Side-chain swaps in a minibinder against a putative phage metallopeptidase

The target, a putative phage metallopeptidase domain-containing protein from Bacillota: MTMFPAGEYNGLPFIFGGSFMAAWEDAPDLMELAAKVIAAREEVAHVEVDQVLFLRELETKPPALARCYRFHTHPIGFFSEKPWGIVFYWMNCDYMSQEQLALLMFHELLHIPPTGNKLIQHDVQDFRQVLGIDLDWSEPGREVPKILGVMNL

The starting binder, 93 residues long: SPLLKEVLALQAEVEARKATAQKLFREAEDMYDEAYPGGAGDNDEGDSEEQKKNKRAYAKMMDKFKKAYYEYEAVLKKGQRVYAELMAELAAQ

Predicted complex (target, then binder):
């Protein structure tokens, strides 16, 4: 929805229409990826993709590839009605293959519980369900198993 | 044009207040990790005194952010109204 798109009218710029959240963007491609992972993996089949806000953070390099949040308490929860958020820190993720991104999404979705509102914590610095697929799945250049299959990509 | 001067002044104020609110948002993000390690949702039971202190500090930062955001939003809405008046004036010429 656009009220005052970027550009000019009669030589004057459209103003007052810039994004407050410029470093953060909605990631509909990540939502689509999540839906495929949910369909492919029984471990995350309980996740309702429309209850998760999928975001890409573009400007920082925290010591994480991605995070899953309970948005009732997170600052982005001020702007969102959704209870969960998944953020990919894109400066840390831009080397990853589509197959690695699918495994990263699977990892983040595993945080979301089937019931309640408490995030599931890692059991071994990762989830056993991801490690059972590939121990080194996040390594640059690593070829990982295709959990979505060829025709899903 | 008085409307043009007012629009330009409001644009500058909007950008300054936007930057202030964005800074507070980033500070709130930094404090969130200490207040809710691992993204703990409703698990307040058994919080240490340090965790309780971190949650209170985070709540204060969120209040500062919210105030700054609402002030930014008020000026933004005023700017949009005055900008629409300017556009109507230019279209009538």
């Amino acid at each position: 929805m656009t009220m005052f798109p970027a550009g000019e009218y009669n030589g004057l710029p459209f103003i007052f229409g810039g994004s407050f959240m410029a470093a953060w963007e909605d990631a509909p491609d990540l939502m689509e990826l999540a839906a495929k992972v949910i369909a492919a993996r029984e471990e995350v089949a309980h996740v309702e993709v429309d209850q998760v806000l999928f975001l890409r953070e573009l400007e920082t390099k925290p010591p994480a590839l991605a995070r899953c949040y309970r948005f009732h308490t997170h600052p982005i929860g001020f702007f969102s009605e959704k209870p969960w958020g998944i953020v990919f820190y894109w400066m840390n993720c831009d080397y990853m293959s589509q197959e690695q991104l699918a495994l990263l999404m699977f990892h983040e979705l595993l945080h979301i519980p089937p019931t309640g509102n408490k995030l599931i914590q890692h059991d071994v610095q990762d989830f056993r369900q991801v490690l059972g697929i590939d121990l080194d799945w996040s390594e640059p250049g690593r070829e990982v198993p295709k959990i979505l299959g060829v025709m899903n990509l | 044009s008085p409307l043009l001067k007012e629009v330009l002044a409001l644009q500058a104020e909007v950008e300054a207040r936007k930057a202030t609110a964005q800074k507070l948002f980033r500070e709130a993000e930094d404090m969130y990790d200490e207040a809710y390690p691992g993204g703990a949702g409703d698990n307040d039971e058994g919080d240490s005194e340090e965790q309780k202190k971190n949650k209170r500090a985070y709540a204060k930062m969120m209040d500062k952010f919210k105030k700054a955001y609402y002030e930014y939003e008020a000026v933004l809405k005023k700017g949009q109204r005055v900008y629409a008046e300017l556009m109507a004036e230019l279209a009538a010429q």

The binder laid two helices across a largely hydrophobic site. Its Phe25, Phe65 and Tyr69 gathered around the target's Phe20 and a target helix bearing Pro75, Ile76, Phe78 and Phe79. To one side, the binder covered the target's Ile15 and Phe16; to the other, it reached the target's Arg67, Tyr69, Thr73 and His74.

Each reported effect rests on a computed assessment of a predicted structure, and nothing was measured. Every variant was compared with the parent, the best design up to that point.

1. E29Y was predicted to be highly advantageous. In the binder's first helix, Glu29 had only grazed the target's Trp24, His74 and Pro75. Tyr29 packed against the target's Trp24, His74 and Ile76 and hydrogen-bonded to its Trp24 and Tyr89, while the binder's Phe25 and Arg26 also gained contact with Trp24. Tyrosine probably suited this spot because it offers a broad ring for packing and a hydroxyl for the polar groups of aromatic neighbours. This variant became the parent.

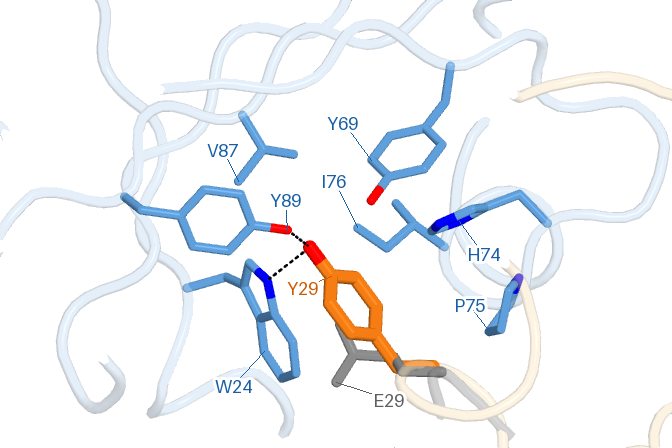
E29Y, with the old side chain in gray, the new one in orange and target residues in blue, including Trp24, His74, Ile76 and Tyr89. The close-ups each come from a single predicted structure, whose polar contacts are dashed; the text goes by what most predictions agree on, which may be fewer bonds.

2. G41D+Y58F made binding more likely, by the model. Gly41, in the binder's connecting loop, had made no steady contact, whereas Asp41 packed and hydrogen-bonded with the target's His72 and Thr73, including the Thr73 backbone. In the second helix, Phe58 gave up the hydrogen bond from Tyr58 to that backbone but lay against Thr73 and Pro75. The aspartate may have taken over the hydroxyl's polar role, although neither swap was tested alone. Both were carried into the new parent.

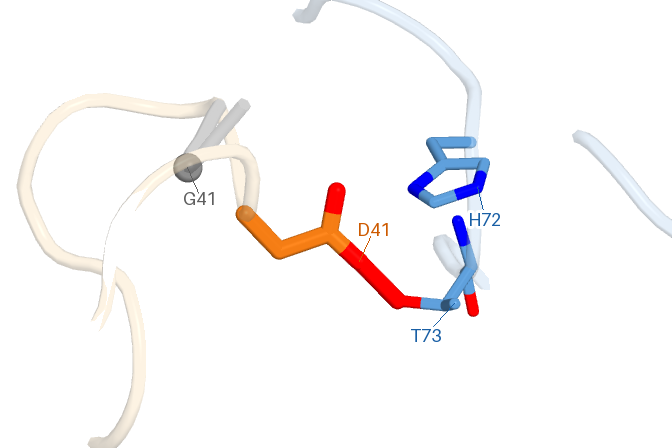
G41D beside the target's His72 and Thr73.

3. A28L was predicted to be damaging. Ala28, in the first helix, had just brushed the target's Pro75, and leucine packed against it more fully. However, the binder's Asp33 lost its contacts with the target's Tyr69, and its Pro37 lost a backbone hydrogen bond to the target's Arg67. The extra bulk may have shifted the helix in an already snug space. The parent was kept.

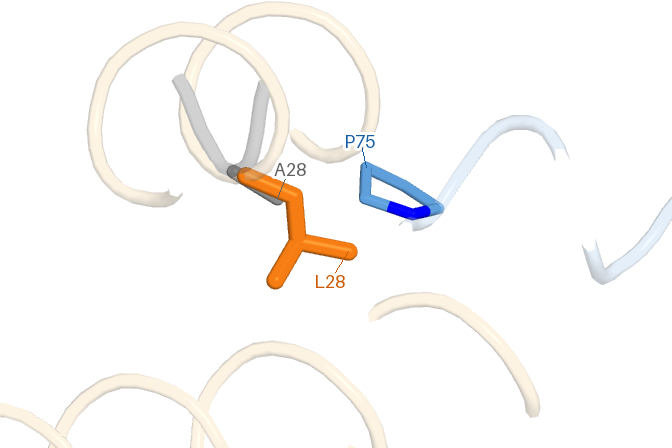
A28L beside the target's Pro75.

4. With Y29F+P37I, the binder was less likely to bind, by the model. Phe29 preserved the ring packing but, lacking a hydroxyl, could not hydrogen-bond to the target's Trp24 and Tyr89. In the binder's loop, Ile37 lost the backbone bond to the target's Arg67, and neighbouring Gly38 lost its bond to the target's Gln121. Either the missing hydroxyl or a loop no longer stiffened by proline could have been responsible. Neither swap was retained.

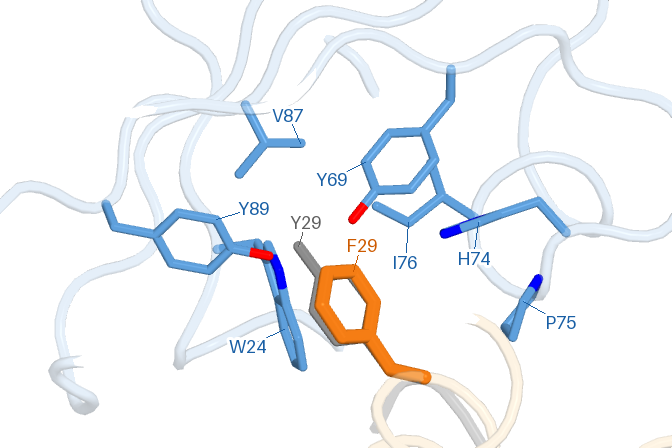
Y29F among the target's Trp24, His74, Ile76 and Tyr89.

5. Y32L proved severely damaging in the prediction and was discarded. Tyr32, in the first helix, had spanned the target's Tyr69, His74 and Pro75, but leucine reached only His74. The binder's loop also rearranged, gaining contacts with the target's Asn117 and Lys118 while losing those with Arg70 and Leu119. The long, flat ring probably both filled this surface and helped position the loop.

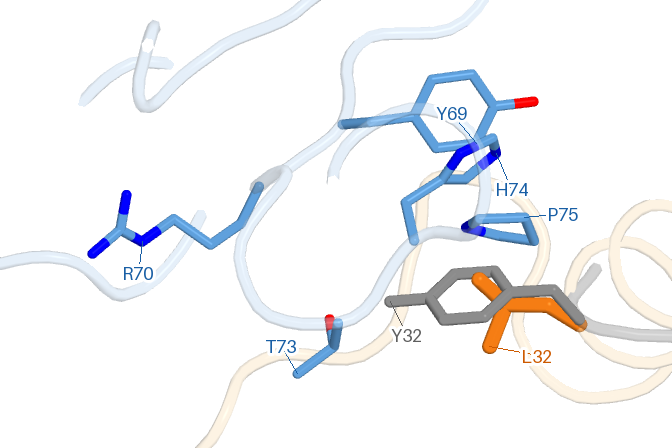
Y32L near the target's Tyr69, His74 and Pro75.

6. L10I was predicted to be tolerated, leaving the parent in place. Leu10, in the first helix, had scarcely met the target's Phe16, and isoleucine made no steady contact. The bond from the binder's Pro37 to the target's Arg67 vanished here too, without evident cost, so its loss alone was unlikely to explain the earlier setbacks.

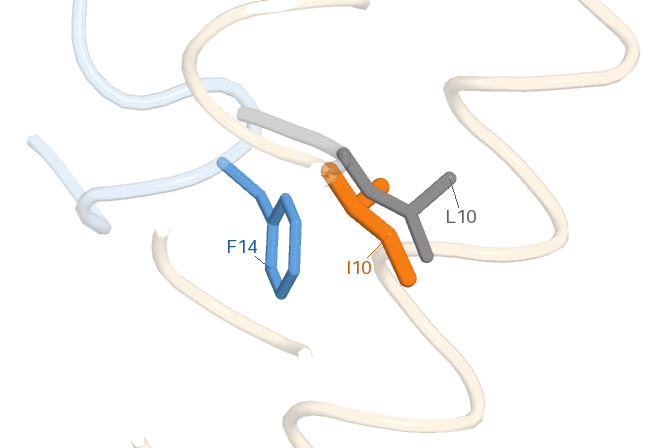
L10I near the target's Phe14.

7. L8F left binding about as likely as before, by the model, and was not adopted. Leu8 had been at the fringe of the site, skimming the target's Leu12, and phenylalanine found no steady partner. A larger hydrophobic group apparently offered little where it could not settle against the target.

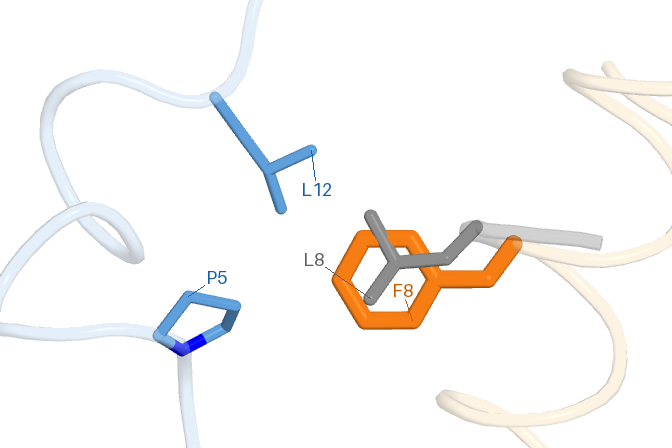
L8F near the target's Pro5 and Leu12.

8. The model treated D42G as neutral, so the parent stood. The binder's loop residue Asp42 had only lightly touched the target's Arg70, Asn117 and Lys118, and glycine just brushed His72. Despite the positive charges nearby, the aspartate had formed no steady salt bridge, which may be why it was dispensable.

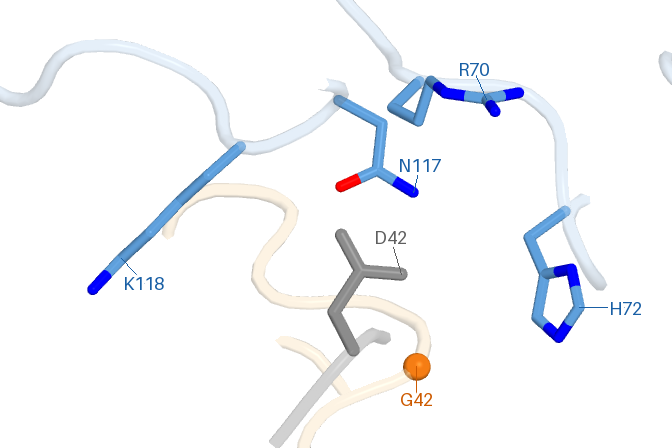
D42G near the target's Arg70, His72, Asn117 and Lys118.

9. V7I was tolerated in the prediction, with no clear gain, and was not kept. Valine and isoleucine both packed against the target's Phe16 from the start of the first helix. The added carbon found no new partner.

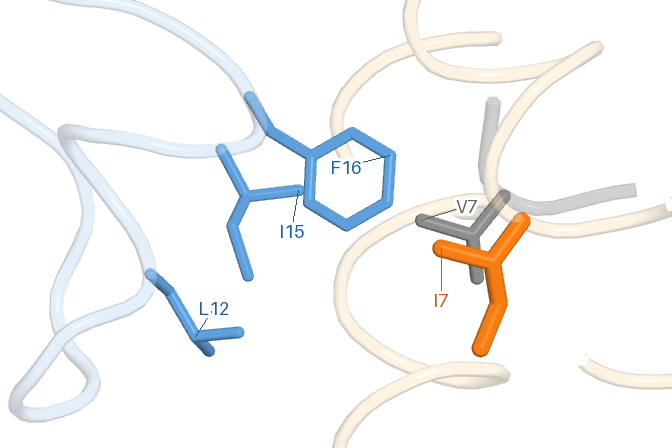
V7I beside the target's Leu12, Ile15 and Phe16.

10. R26W made the binder far less likely to bind, by the model. Arg26, in the first helix, had lain against the target's Trp24 and formed a salt bridge with its Glu57. Tryptophan packed against the target's Met21 and Trp24 but had no charge to offer, and the binder's Tyr29 lost its hydrogen bond to Trp24. Added ring surface seemingly could not make up for the lost charge pair and the disturbed neighbours. The parent kept its arginine.

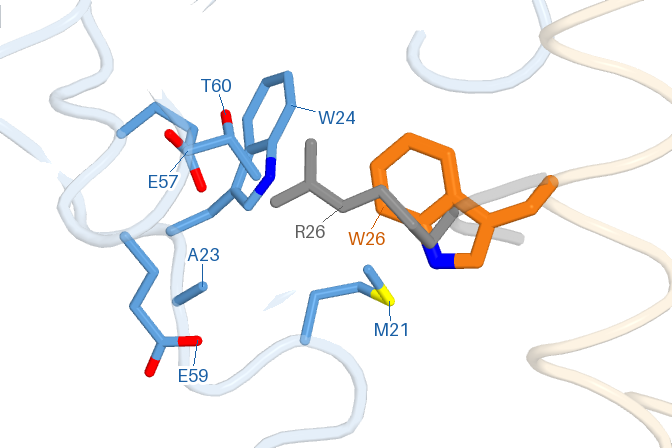
R26W among the target's Met21, Trp24 and Glu57.

11. F65I was predicted to be very damaging and was dropped. From the second helix, Phe65 had nestled among the target's Phe20, Phe78 and Phe79, whereas isoleucine held steady contact with none of them. Hydrophobicity alone was apparently not enough, since the shorter, branched side chain lacked the reach of a ring.

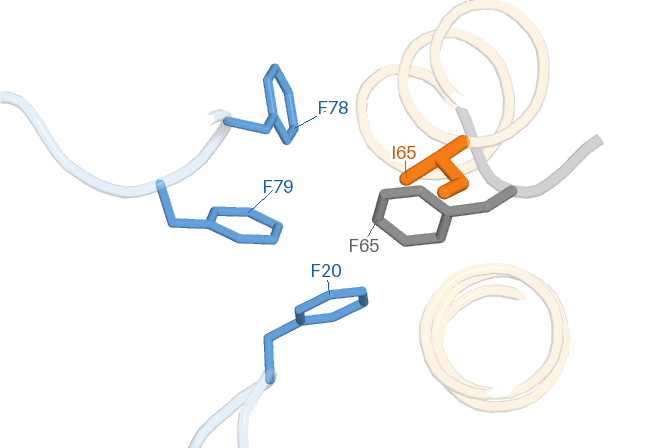
F65I facing the target's Phe20, Phe78 and Phe79.

12. For F25L+M87L, the predicted damage was large, and the parent was unchanged. Phe25 had sat at the centre of the site, and leucine kept its contacts with the target's Met21, Pro75 and Phe79 but lost Phe20, Trp24 and Ile76. The binder's Arg26 also lost its salt bridge, and Tyr29 its bond to Trp24. Position 87, late in the second helix, made no steady contact with either side chain. This pointed to the missing ring as the likelier cause, though the swaps were not separated.

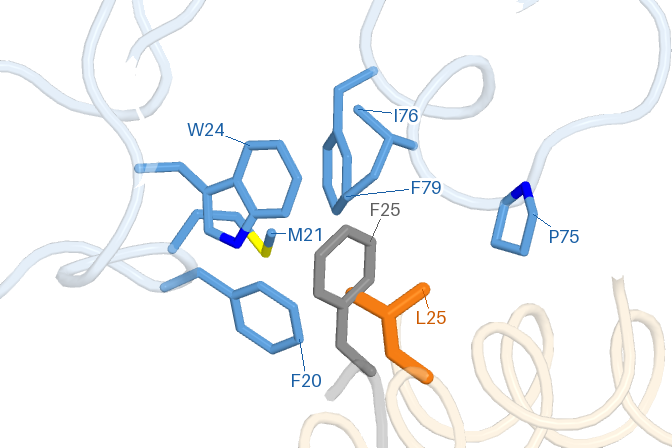
F25L among the target's Phe20, Met21, Trp24, Pro75, Ile76 and Phe79.

13. V7L changed the predicted likelihood of binding little and was set aside. Leucine rested against the target's Phe16 as valine had, although the binder's Tyr83 lost contact with that ring. Together with V7I, this suggested that several aliphatic shapes served equally well here.

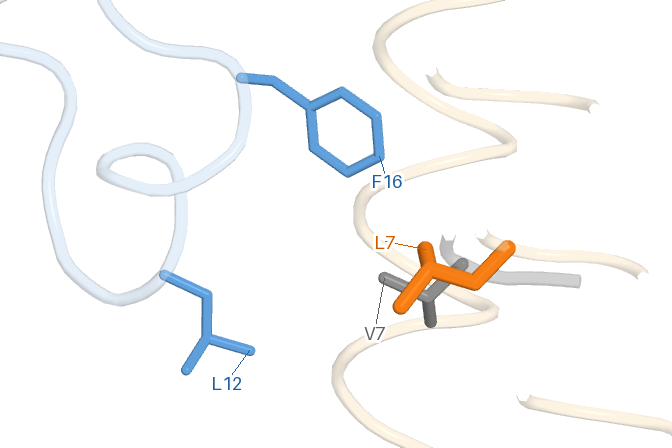
V7L beside the target's Leu12 and Phe16.

14. The prediction for L4V was that it would be tolerated. Leu4, near the binder's N-terminus, had had no steady partner, while valine packed against the target's Tyr9. This peripheral contact brought no evident benefit, and the parent remained.

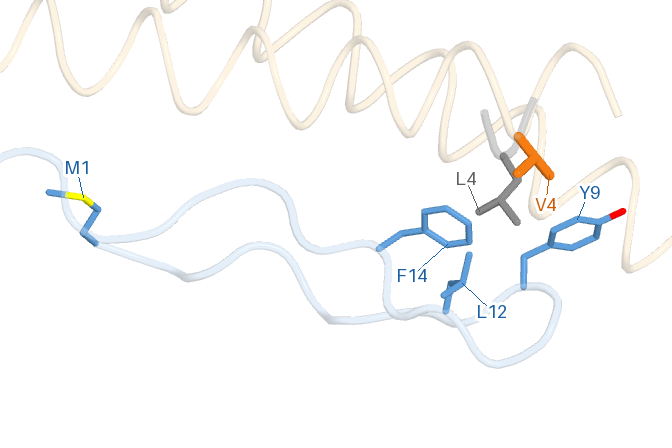
L4V near the target's Tyr9, Leu12 and Phe14.

15. D33I+M87L lowered the likelihood of binding, by the model, and was not carried forward. Asp33, late in the first helix, had formed a salt bridge with the target's Arg67 and a hydrogen bond with its Tyr69. Isoleucine could make neither and only grazed Arg67. Position 87 again stayed clear of the target, so the lost polar pairing was the more plausible cause, though it was not isolated.

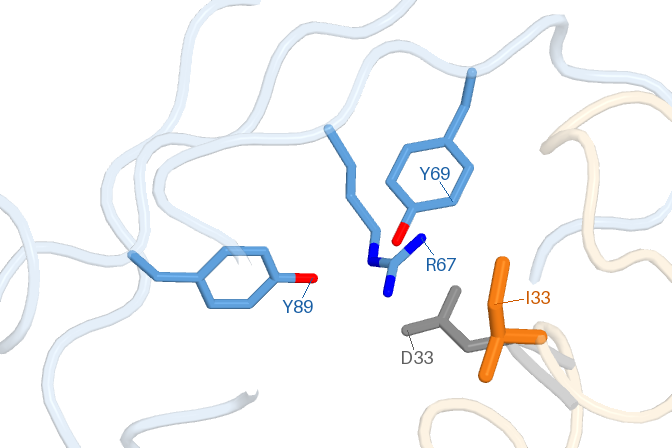
D33I near the target's Arg67, Tyr69 and Tyr89.

The best design overall was variant 2, carrying E29Y+G41D+Y58F. By the model, it was far more likely to bind than the starting binder, and its interface was predicted with confidence.

Its sequence: SPLLKEVLALQAEVEARKATAQKLFREAYDMYDEAYPGGADDNDEGDSEEQKKNKRAFAKMMDKFKKAYYEYEAVLKKGQRVYAELMAELAAQ

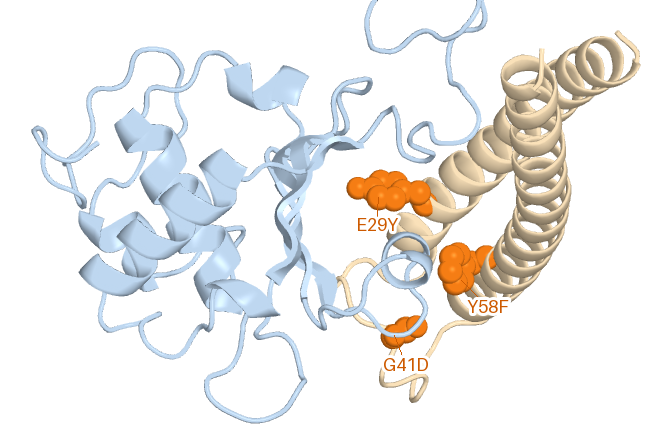
The final complex, with the target in pale blue, the binder in pale orange and the side chains that differ from the start as orange spheres.

Against this target, the predictions favored an aromatic centre: binder Phe65 against the target's phenylalanine cluster, Tyr32 across the target's Tyr69, His74 and Pro75, and probably Phe25 between Phe20, Trp24 and the target helix. Tyrosine at binder position 29, combining packing with hydrogen bonds to the target's Trp24 and Tyr89, gave the clearest predicted gain.

Around that centre, they favored matched polar partners: binder Arg26 for the target's Glu57, probably Asp33 for its Arg67, and Asp41, introduced together with Phe58, for its His72 and Thr73. Binder positions 4, 7, 8, 10 and 42 accepted the swaps tried without predicted benefit. The changes to avoid, by the model, were shrinking the central rings to aliphatic side chains, replacing salt-bridging residues with hydrophobic ones, and crowding the target's Pro75 with leucine at binder position 28.